What a charged, greasy patch asks of a small binder

A bromodomain is a small helical bundle, and the site considered here was an awkward mix. Nonpolar side chains lay next to arginines, lysines and glutamates, with loops supplying polar groups and exposed backbone. A binder had to bury the greasy parts without stranding charges, and to answer each charge with its opposite. The target was the bromodomain of the NURF301-like nucleosome-remodeling factor subunit from Caenorhabditis elegans; bromodomains are best known for recognizing acetylated lysine. The binder was a helical miniprotein of 92 residues. Structures and outcomes alike were computed, not measured, so whether any of these designs really binds is unknown.

Target sequence: QLTRADYTHVFELLELLLEHRMSTPFRNPVDLNEFPDYEKFIKKPMDLSTITKKVERTEYLYLSQFVNDVNQMFENAKTYNPKGNAVFKCAETMQEVFDKKLIDV

Starting binder sequence: PSEAELAELDAEAIRLMIAMFMRRVKRIRKKYRKERVGGKSVQLVAAGINDDEELEAFFDMLFGGLDEEEDDDEEIDRELQRRHRETLRRMQ

Co-folded model of the target and the binder:
Amino acid sequence: QLTRADYTHVFELLELLLEHRMSTPFRNPVDLNEFPDYEKFIKKPMDLSTITKKVERTEYLYLSQFVNDVNQMFENAKTYNPKGNAVFKCAETMQEVFDKKLIDV
Amino acid sequence: PSEAELAELDAEAIRLMIAMFMRRVKRIRKKYRKERVGGKSVQLVAAGINDDEELEAFFDMLFGGLDEEEDDDEEIDRELQRRHRETLRRMQ
């Protein structure tokens, strides 16, 4: 179970991501009707709404599990989208923002 | 306080922290304004953009003109904060 201090860190990190304009592509699960080949390339879909629900439902036992989900979300975007595409660029930017804030928590 | 009482107070503190956070998330998500543009998800529209200027224009369109509109639930936030402080005080 996460400690109260862990929850403070999770909230700060997740709010940072949720508020950033560049997180726009990651707010909700990828719509498989719009991207019908997505599951061919991405084995563990992840997005901010799913992470938020897991926090709300106390599903993370360790801070590292939360961090792993965030990293998975960005890695999925870099895997599915070509470099130079807006979604890839957003993932690069948000990963950088997240990594810097993670050092500070 | 007993060990069981401290554990229950700790669990209550965590529940209040999560409740306050989820209200913050709700306010943040209200600022998202649109989840679809021309019948397409924001994800689909963004995936079609390969130019930095177009990307900036897209975000300006999605977020331009949005103001905070909101202090609508300040009383609930104060009540949650009050309960949280009281729970922590009882753990002393």

Each candidate below was compared with the parent sequence, meaning the best design up to that point.

The first candidate combined F21E, A46D and D60K. In the parent sequence, the binder's Phe21, on helix 1, lay against the target's Phe11 and Leu14. Ala46, on helix 2, made only slight contact near the target's Pro25 and Ala86, and Asp60, on helix 3, formed a salt bridge with the target's Arg21. With these three swapped in, the design ended up a far weaker binder by prediction, and the parent was kept. Glu21 now sat near the target's Glu15, Lys60 had lost the salt bridge, and the whole pose shifted. Like charges facing each other at both places probably contributed.

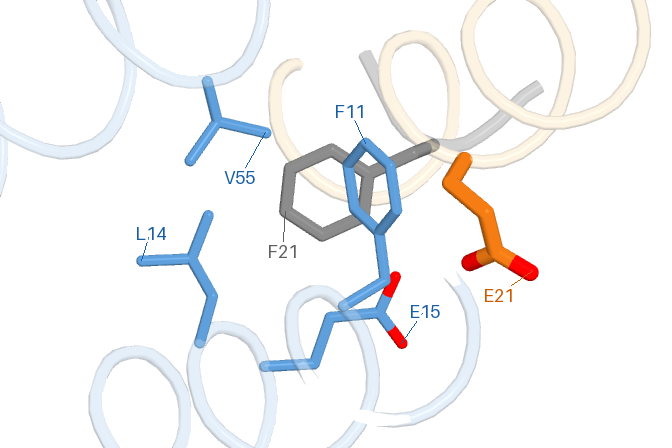
Close-up of F21E, with the old side chain gray, the new one orange, and the target's Phe11, Leu14, Glu15 and Val55 blue. These views use one predicted model apiece and draw its polar contacts as dashes; the text follows the consensus of the predictions, so the two can differ.

The next candidate carried F21W, L44Y and L88E. Phe21 was as before; the binder's Leu44, on helix 2, rested on the target's Glu34 and Phe35, while Leu88, on helix 4, just grazed the target's Arg4. Benchmarked against the parent sequence, this variant was predicted to rank about equally, so nothing was carried forward. Trp21 reached more of the target, including Glu15, Thr52 and Val55, and Glu88 paired with Arg4. The added contacts did not explain why the prediction stayed level.

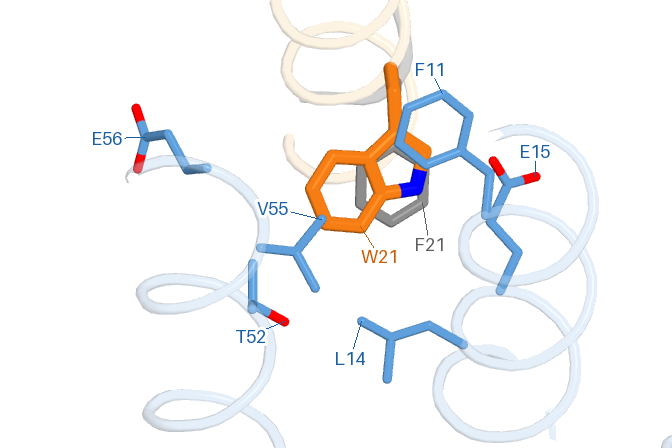
Close-up of F21W with the target's Phe11, Leu14, Glu15, Thr52, Val55 and Glu56.

Then came D10H, F21M and R36E. The binder's Asp10 held a salt bridge with the target's Arg4, and its loop residue Arg36 held one with the target's Glu34. The predicted call was essentially no change in binding, and the parent stayed in place. His10 still lay against Arg4, Met21 touched the target's Phe11 and Val55, and Glu36 had no steady partner. Met21 is nonpolar like Phe21, which may be why it was tolerated.

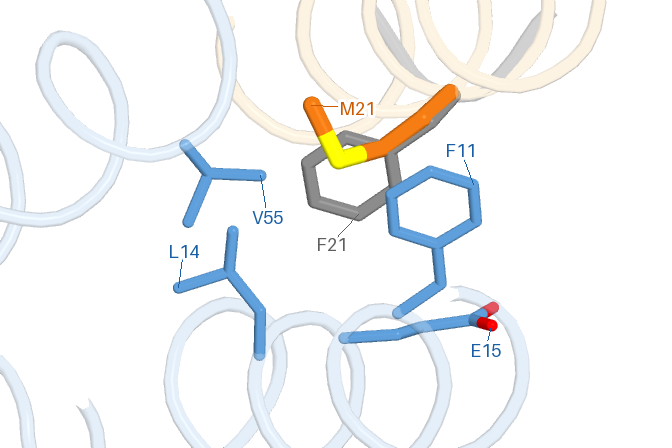
Close-up of F21M with the target's Phe11, Leu14, Glu15 and Val55.

R29D, Q43W and A46L were introduced together. The binder's Arg29 hydrogen-bonded to the target's Asn28. Gln43 sat against Pro25 and bonded to the backbone of Asn28 and Pro29, all on the target, and Ala46 was still making only slight contact. What came out was a predicted improvement in binding, and all three substitutions were carried forward. Trp43 now covered the target's Pro25, Phe26, Val30, Phe35, Ala77 and Val87, and Leu46 rested on Pro25 and Ala86. Asp29 had no steady contact. The larger nonpolar surface is a likely reason, though the three were never separated.

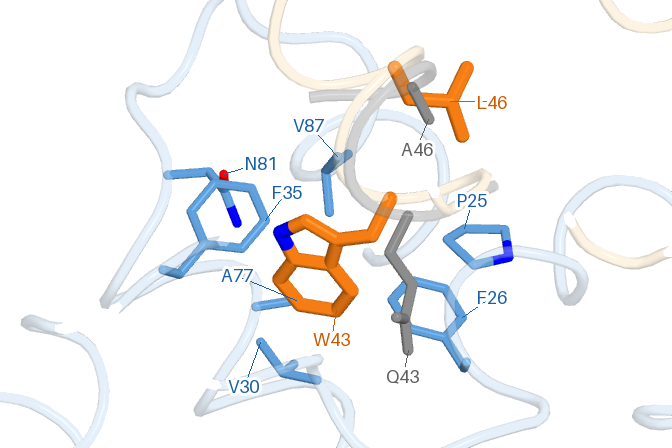
Close-up of Q43W and A46L with the target's Pro25, Phe26, Val30, Phe35, Ala77, Asn81 and Val87.

On that new parent, the next candidate made Y32F, S41T and H84F. The binder's Tyr32, in a loop, lay against the target's Arg27; Ser41 hydrogen-bonded to the target's Glu34 through both backbone and side chain; His84 touched nothing on the target. With these made, the binder was predicted to bind the target better, and the trio became part of the parent sequence. Phe32 spread over the target's Leu18, Glu19, His20, Arg21 and Arg27, and Thr41 kept its bonds while adding contact with Glu34. Phe84 still touched nothing. Wider contact by Phe32 may have helped, but no single substitution can be credited.

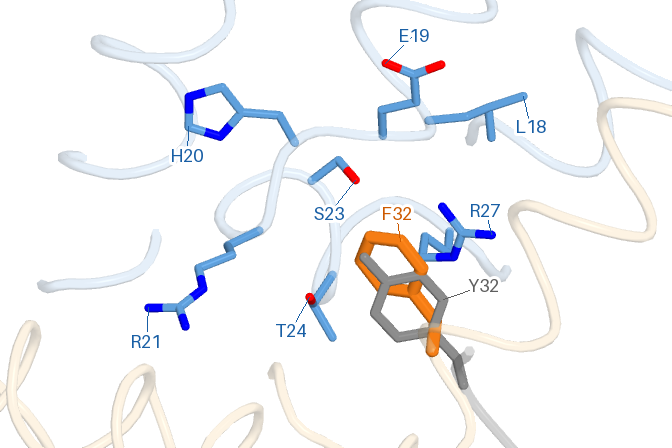
Close-up of Y32F with the target's Leu18, Glu19, His20, Arg21, Ser23, Thr24 and Arg27.

M17K, I28R and F63D followed. The binder's Met17 lay on the target's Arg4 and Phe11, Ile28 on Glu15, Leu18 and Glu19, and Phe63 on Arg21. The verdict for binding was a predicted impairment, and the parent was unchanged. Arg28 did form salt bridges with Glu15 and Glu19, and Asp63 formed one with Arg21, but Lys17 no longer touched Arg4. The new charge pairs apparently did not make up for the nonpolar surface given away.

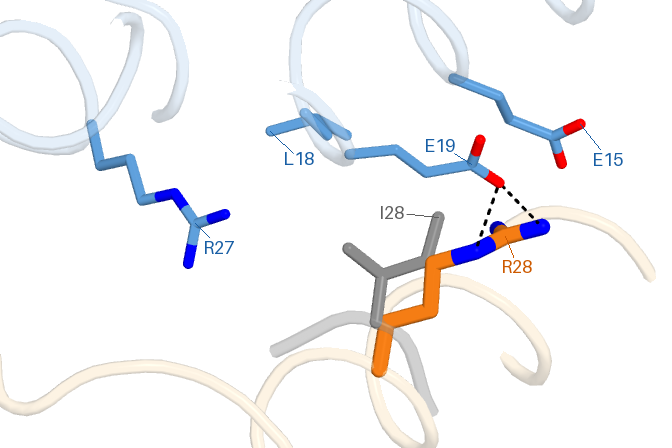
Close-up of I28R with the target's Glu15, Leu18, Glu19 and Arg27.

The next set was I14V, E35L and L46I. The binder's Ile14 sat against the target's Arg4 and Tyr7, Glu35 hydrogen-bonded to Asn28, and Leu46 contacted Pro25 and Ala86 while its backbone bonded to Asn85. Swapped in, these left the design a far weaker binder by prediction, and none was kept. Val14 lost Arg4, Leu35 could not replace the hydrogen bond, and Ile46 kept its nonpolar neighbors but lost the backbone bond. Several modest losses together may account for the drop, though its size is hard to read from contacts alone.

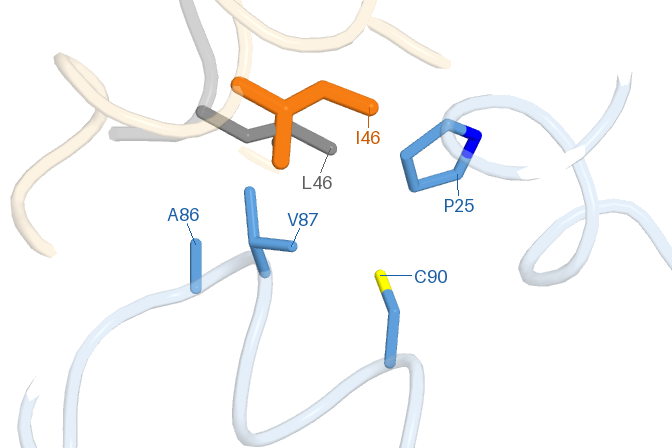
Close-up of L46I with the target's Pro25, Ala86, Val87 and Cys90.

A13D, I14L and M91R came next. The binder's Ala13 made slight contact with the target's Arg4, and Met91, on helix 4, lay against that same arginine. Benchmarked against the parent sequence, the variant was predicted to rank lower, and the parent held. Asp13 gained a salt bridge with Arg4, but the binder's Asp10 lost its own; Leu14 kept only Tyr7, and Arg91 lost contact. An arginine facing an arginine was probably unfavorable.

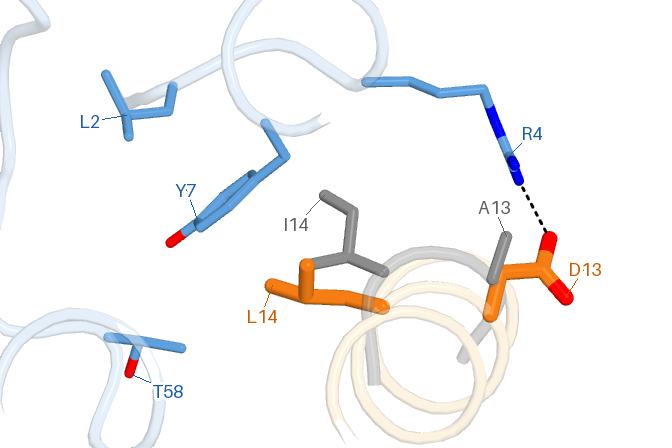
Close-up of I14L and A13D with the target's Leu2, Arg4, Tyr7 and Thr58.

Then W43Q, L44G and F59L. Trp43 had its broad nonpolar contact, Leu44 rested on the target's Glu34 and Phe35, and the binder's Phe59, on helix 3, lay on Arg21, Met22 and Cys90. The predicted call was roughly no effect on binding, so the parent was retained. Gln43 kept only Pro25 and Phe35, Gly44 made slight contact, and Leu59 held Arg21 and Met22. The lost contacts would have suggested a decline, and they do not explain the tie.

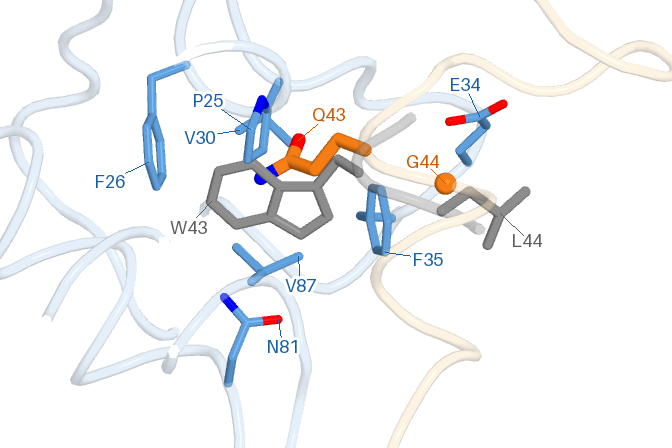
Close-up of W43Q and L44G with the target's Pro25, Phe26, Val30, Glu34, Phe35, Asn81 and Val87.

E35A, F59N and L88V were tried together, replacing Glu35 with its bond to the target's Asn28, Phe59 on its nonpolar patch, and Leu88 with its slight touch on Arg4. The result was a predicted decline in binding, and the parent stood. Ala35 had no contact, Asn59 only skimmed the surface, and Val88 changed little. Asn59, small and polar, likely suited the patch less well than a nonpolar side chain.

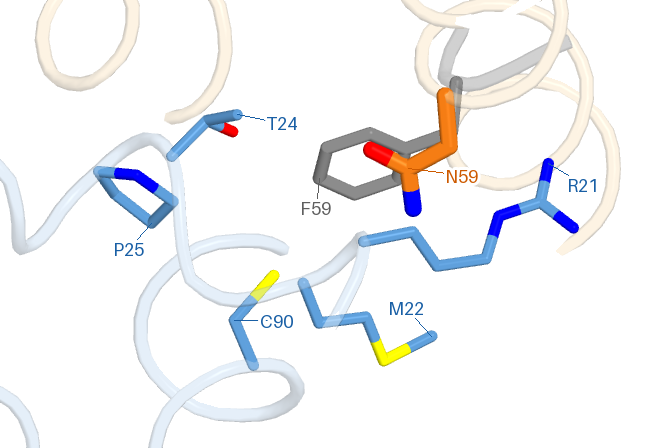
Close-up of F59N with the target's Arg21, Met22, Thr24, Pro25 and Cys90.

M22F, E56Q and D60H were next. The binder's Met22 lay against the target's Thr52 and Glu56, the binder's own Glu56 grazed the target's Met22, and Asp60 held its salt bridge with Arg21. With all three made, the binder was predicted to bind worse, and the parent was left as it was. Phe22 lost Thr52, Gln56 was little different, and His60 had no steady contact. Losing the negative charge opposite Arg21 is a plausible cause.

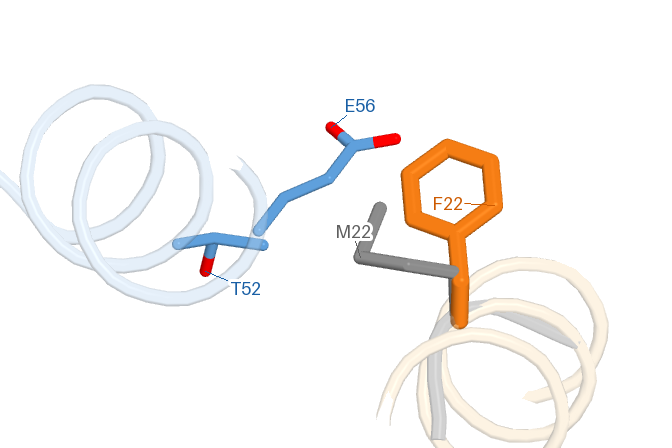
Close-up of M22F with the target's Thr52 and Glu56.

R24H, F32D and L46E followed. The binder's Arg24 formed a salt bridge with the target's Glu15; Phe32 and Leu46 had the nonpolar contacts already described. The verdict was a large predicted impairment, and nothing was carried forward. His24 kept a hydrogen bond to Glu15, Asp32 paired with Arg27, and Glu46 lost steady contact, all in a different pose. Charge placed where nonpolar side chains had been buried was probably costly.

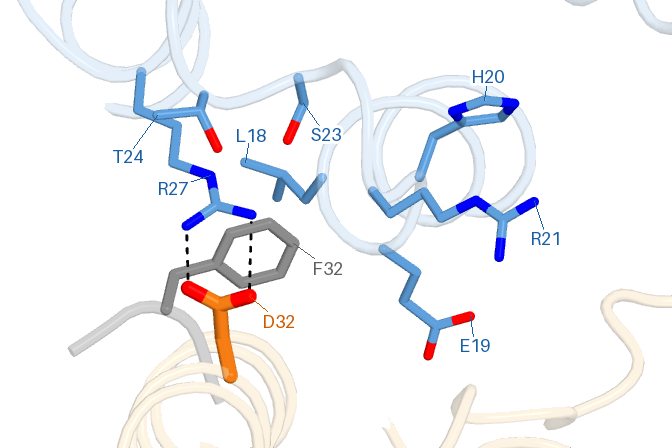
Close-up of F32D with the target's Leu18, Glu19, His20, Arg21, Ser23, Thr24 and Arg27.

Another candidate changed M22Q, L46H and L88I, at three positions whose contacts are now familiar. Swapped in, they gave a far weaker binder by prediction, and the parent persisted. Gln22 kept the target's Glu56 but not Thr52, His46 made only slight contact with Asn85, and Ile88 gained Arg4. Polar side chains in place of Met22 and Leu46 likely fitted their nonpolar surroundings poorly.

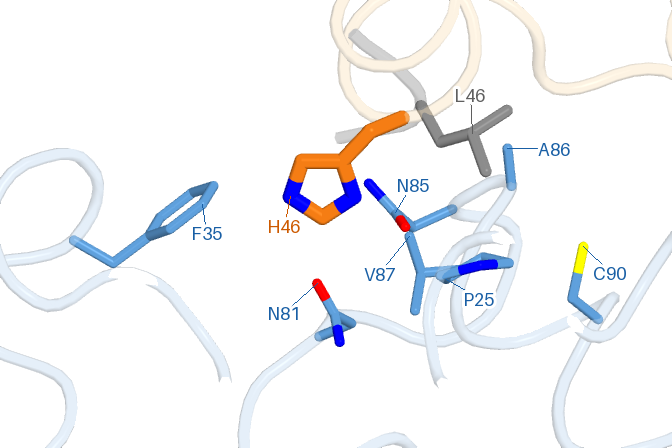
Close-up of L46H with the target's Pro25, Phe35, Asn81, Asn85, Ala86, Val87 and Cys90.

G39N, W43F and D52Q came together. The binder's Gly39 lightly touched the target's Glu34, Trp43 was in its nonpolar patch, and Asp52, on helix 3, formed a salt bridge with the target's Lys89. Benchmarked against the parent sequence, this variant was predicted to rank far lower, and the parent remained. Phe43 kept only Pro25 and Val87, Asn39 touched nothing steadily, and Gln52 bonded to the target's Thr93 instead. An uncharged glutamine cannot replace the salt bridge, which may be part of the reason.

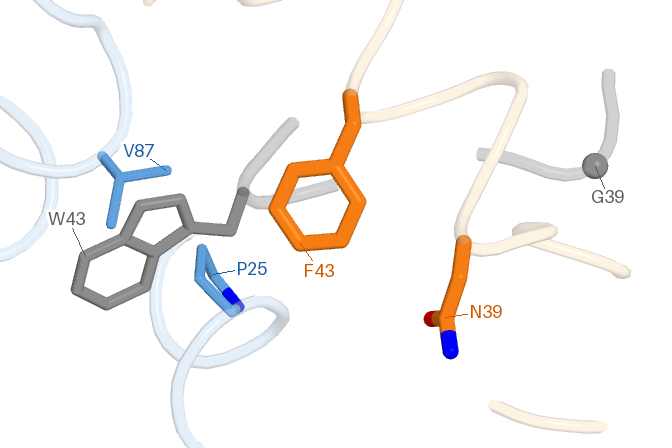
Close-up of W43F and G39N with the target's Pro25 and Val87, the old binder laid onto the new pose.

V25E, I28F and D52Y were then examined. The binder's Val25 lay on the target's Leu18, Ile28 on Glu15, Leu18 and Glu19, and Asp52 on Lys89. The predicted call was a large reduction in binding, and the parent was kept. Glu25 still touched Leu18, Phe28 barely reached it, and Tyr52 contacted Lys89 without a salt bridge. Phe28 was nonpolar but larger, so a poor fit by size is possible.

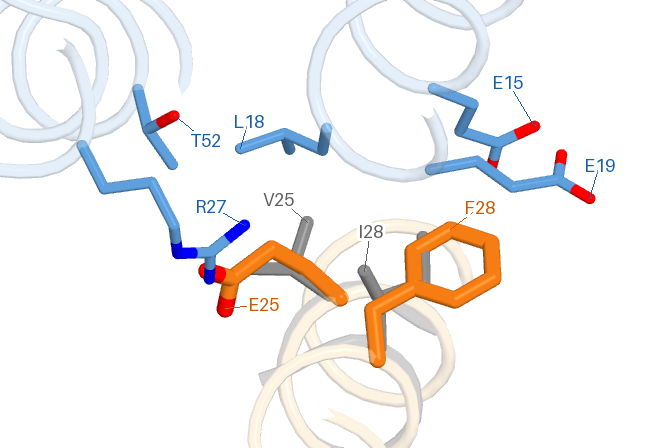
Close-up of I28F and V25E with the target's Glu15, Leu18, Glu19, Arg27 and Thr52.

L44R, A47T and I49H were introduced next. Besides Leu44, this changed the binder's Ala47, which sat on the target's Phe35 with a backbone bond to Asn85, and Ile49, which lay on Ala86 with backbone bonds to Asn85 and Ala86. What followed was a predicted decline in binding, with no change of parent. Arg44 kept its neighbors, Thr47 kept Phe35 but lost Asn85, and His49 lost every steady contact. The polar histidine probably suited the spot beside Ala86 less well than isoleucine.

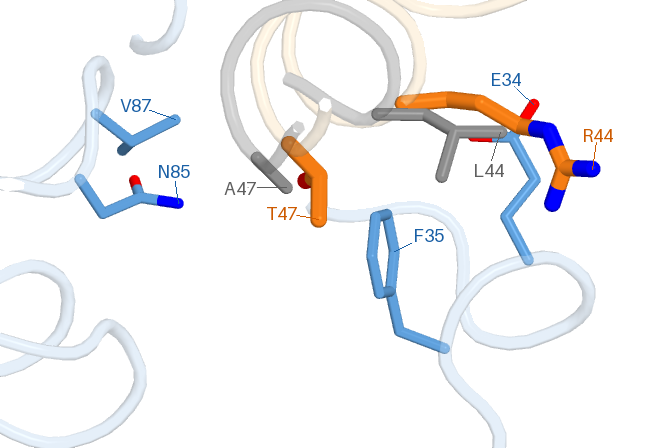
Close-up of A47T and L44R with the target's Glu34, Phe35, Asn85 and Val87.

E35D, I49A and D52A returned to three known contacts: Glu35 with the target's Asn28, Ile49 with Asn85 and Ala86, and Asp52 with Lys89. With these made, the binder was predicted to bind worse, and the parent carried on. Asp35 was left with slight contact, Ala49 kept only the backbone bond to Ala86, and Ala52 touched nothing. Shorter side chains plausibly gave up reach at each place.

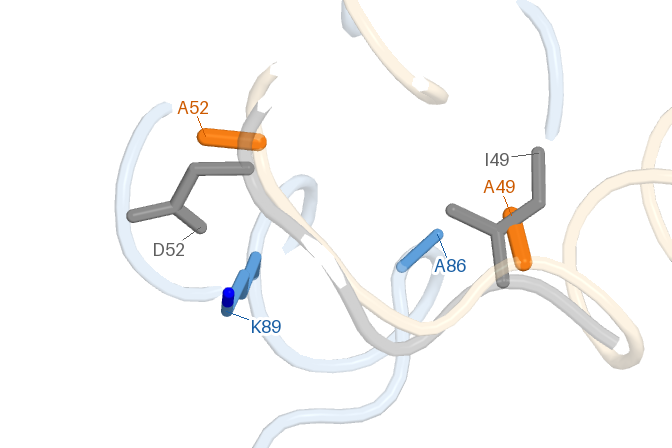
Close-up of I49A and D52A with the target's Ala86 and Lys89.

Finally there were R24H, D29E and L44V. Arg24 paired with the target's Glu15, Leu44 sat on Glu34 and Phe35, and the binder's Asp29 by now formed a salt bridge with Arg27. The verdict was a large predicted impairment, and the parent stood to the end. His24 kept a hydrogen bond but not the salt bridge, Glu29 only brushed Arg27, and Val44 kept both neighbors. Weaker charge pairing may have mattered, but the contacts do not fully explain so large a drop.

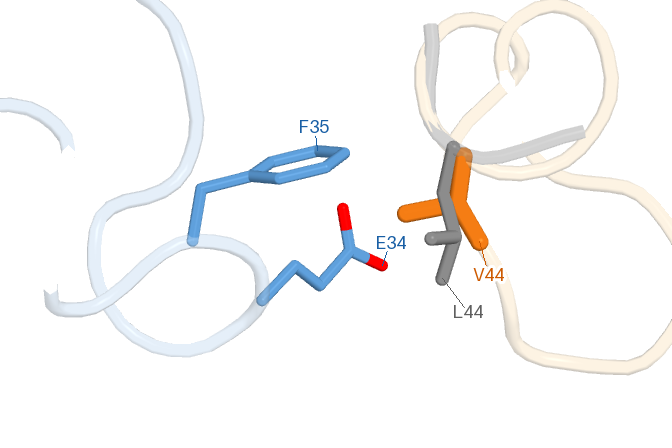
Close-up of L44V with the target's Glu34 and Phe35.

The best design overall was therefore the starting sequence plus R29D, Q43W, A46L, Y32F, S41T and H84F, predicted to bind far better than the start.

Final binder sequence: PSEAELAELDAEAIRLMIAMFMRRVKRIDKKFRKERVGGKTVWLVLAGINDDEELEAFFDMLFGGLDEEEDDDEEIDRELQRRFRETLRRMQ

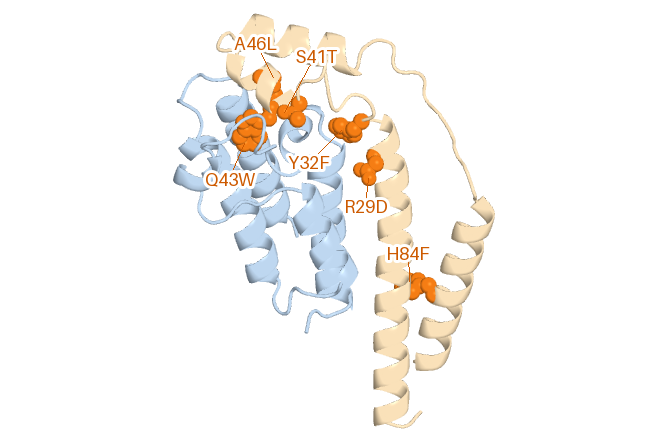
The whole final complex, target pale blue and binder pale orange, with the side chains that differ from the start as orange spheres.

What, then, does this target want from a binder? Since every candidate changed three residues at once, these lessons are leanings, not proofs. Along helix 1, the predictions favor nonpolar side chains at positions 14, 17, 21, 22 and 28, against the target's Tyr7, Phe11, Leu18 and neighbors. Position 21 accepted Phe, Trp or Met, but Glu appeared only in a much weaker design. Isoleucine is the safest choice at 14 and 28, where even other nonpolar side chains came with losses.

On helix 2, they favor leucine at 46, beside the target's Pro25 and Ala86; Asp, Glu, His and even Ile there all came with large declines. Tryptophan at 43 arrived with a gain, yet a set containing glutamine there tied, so it looks useful but not essential. Position 44 seems permissive for Tyr or Gly, with Arg and Val less certain. Nonpolar residues also suit 32, 49 and 59, where Phe, Ile, and Phe or Leu did best.

Charges are worth keeping where they meet their opposites: Arg24 with the target's Glu15, Asp52 with Lys89, and Asp60 with Arg21. Glu35 is worth keeping for its bond to Asn28. The pairs made by Asp10 and Arg36 look more dispensable, as a set that removed both tied. The things to avoid are charge in the nonpolar patches, like charges face to face, and the assumption that a new salt bridge will pay for lost nonpolar contact.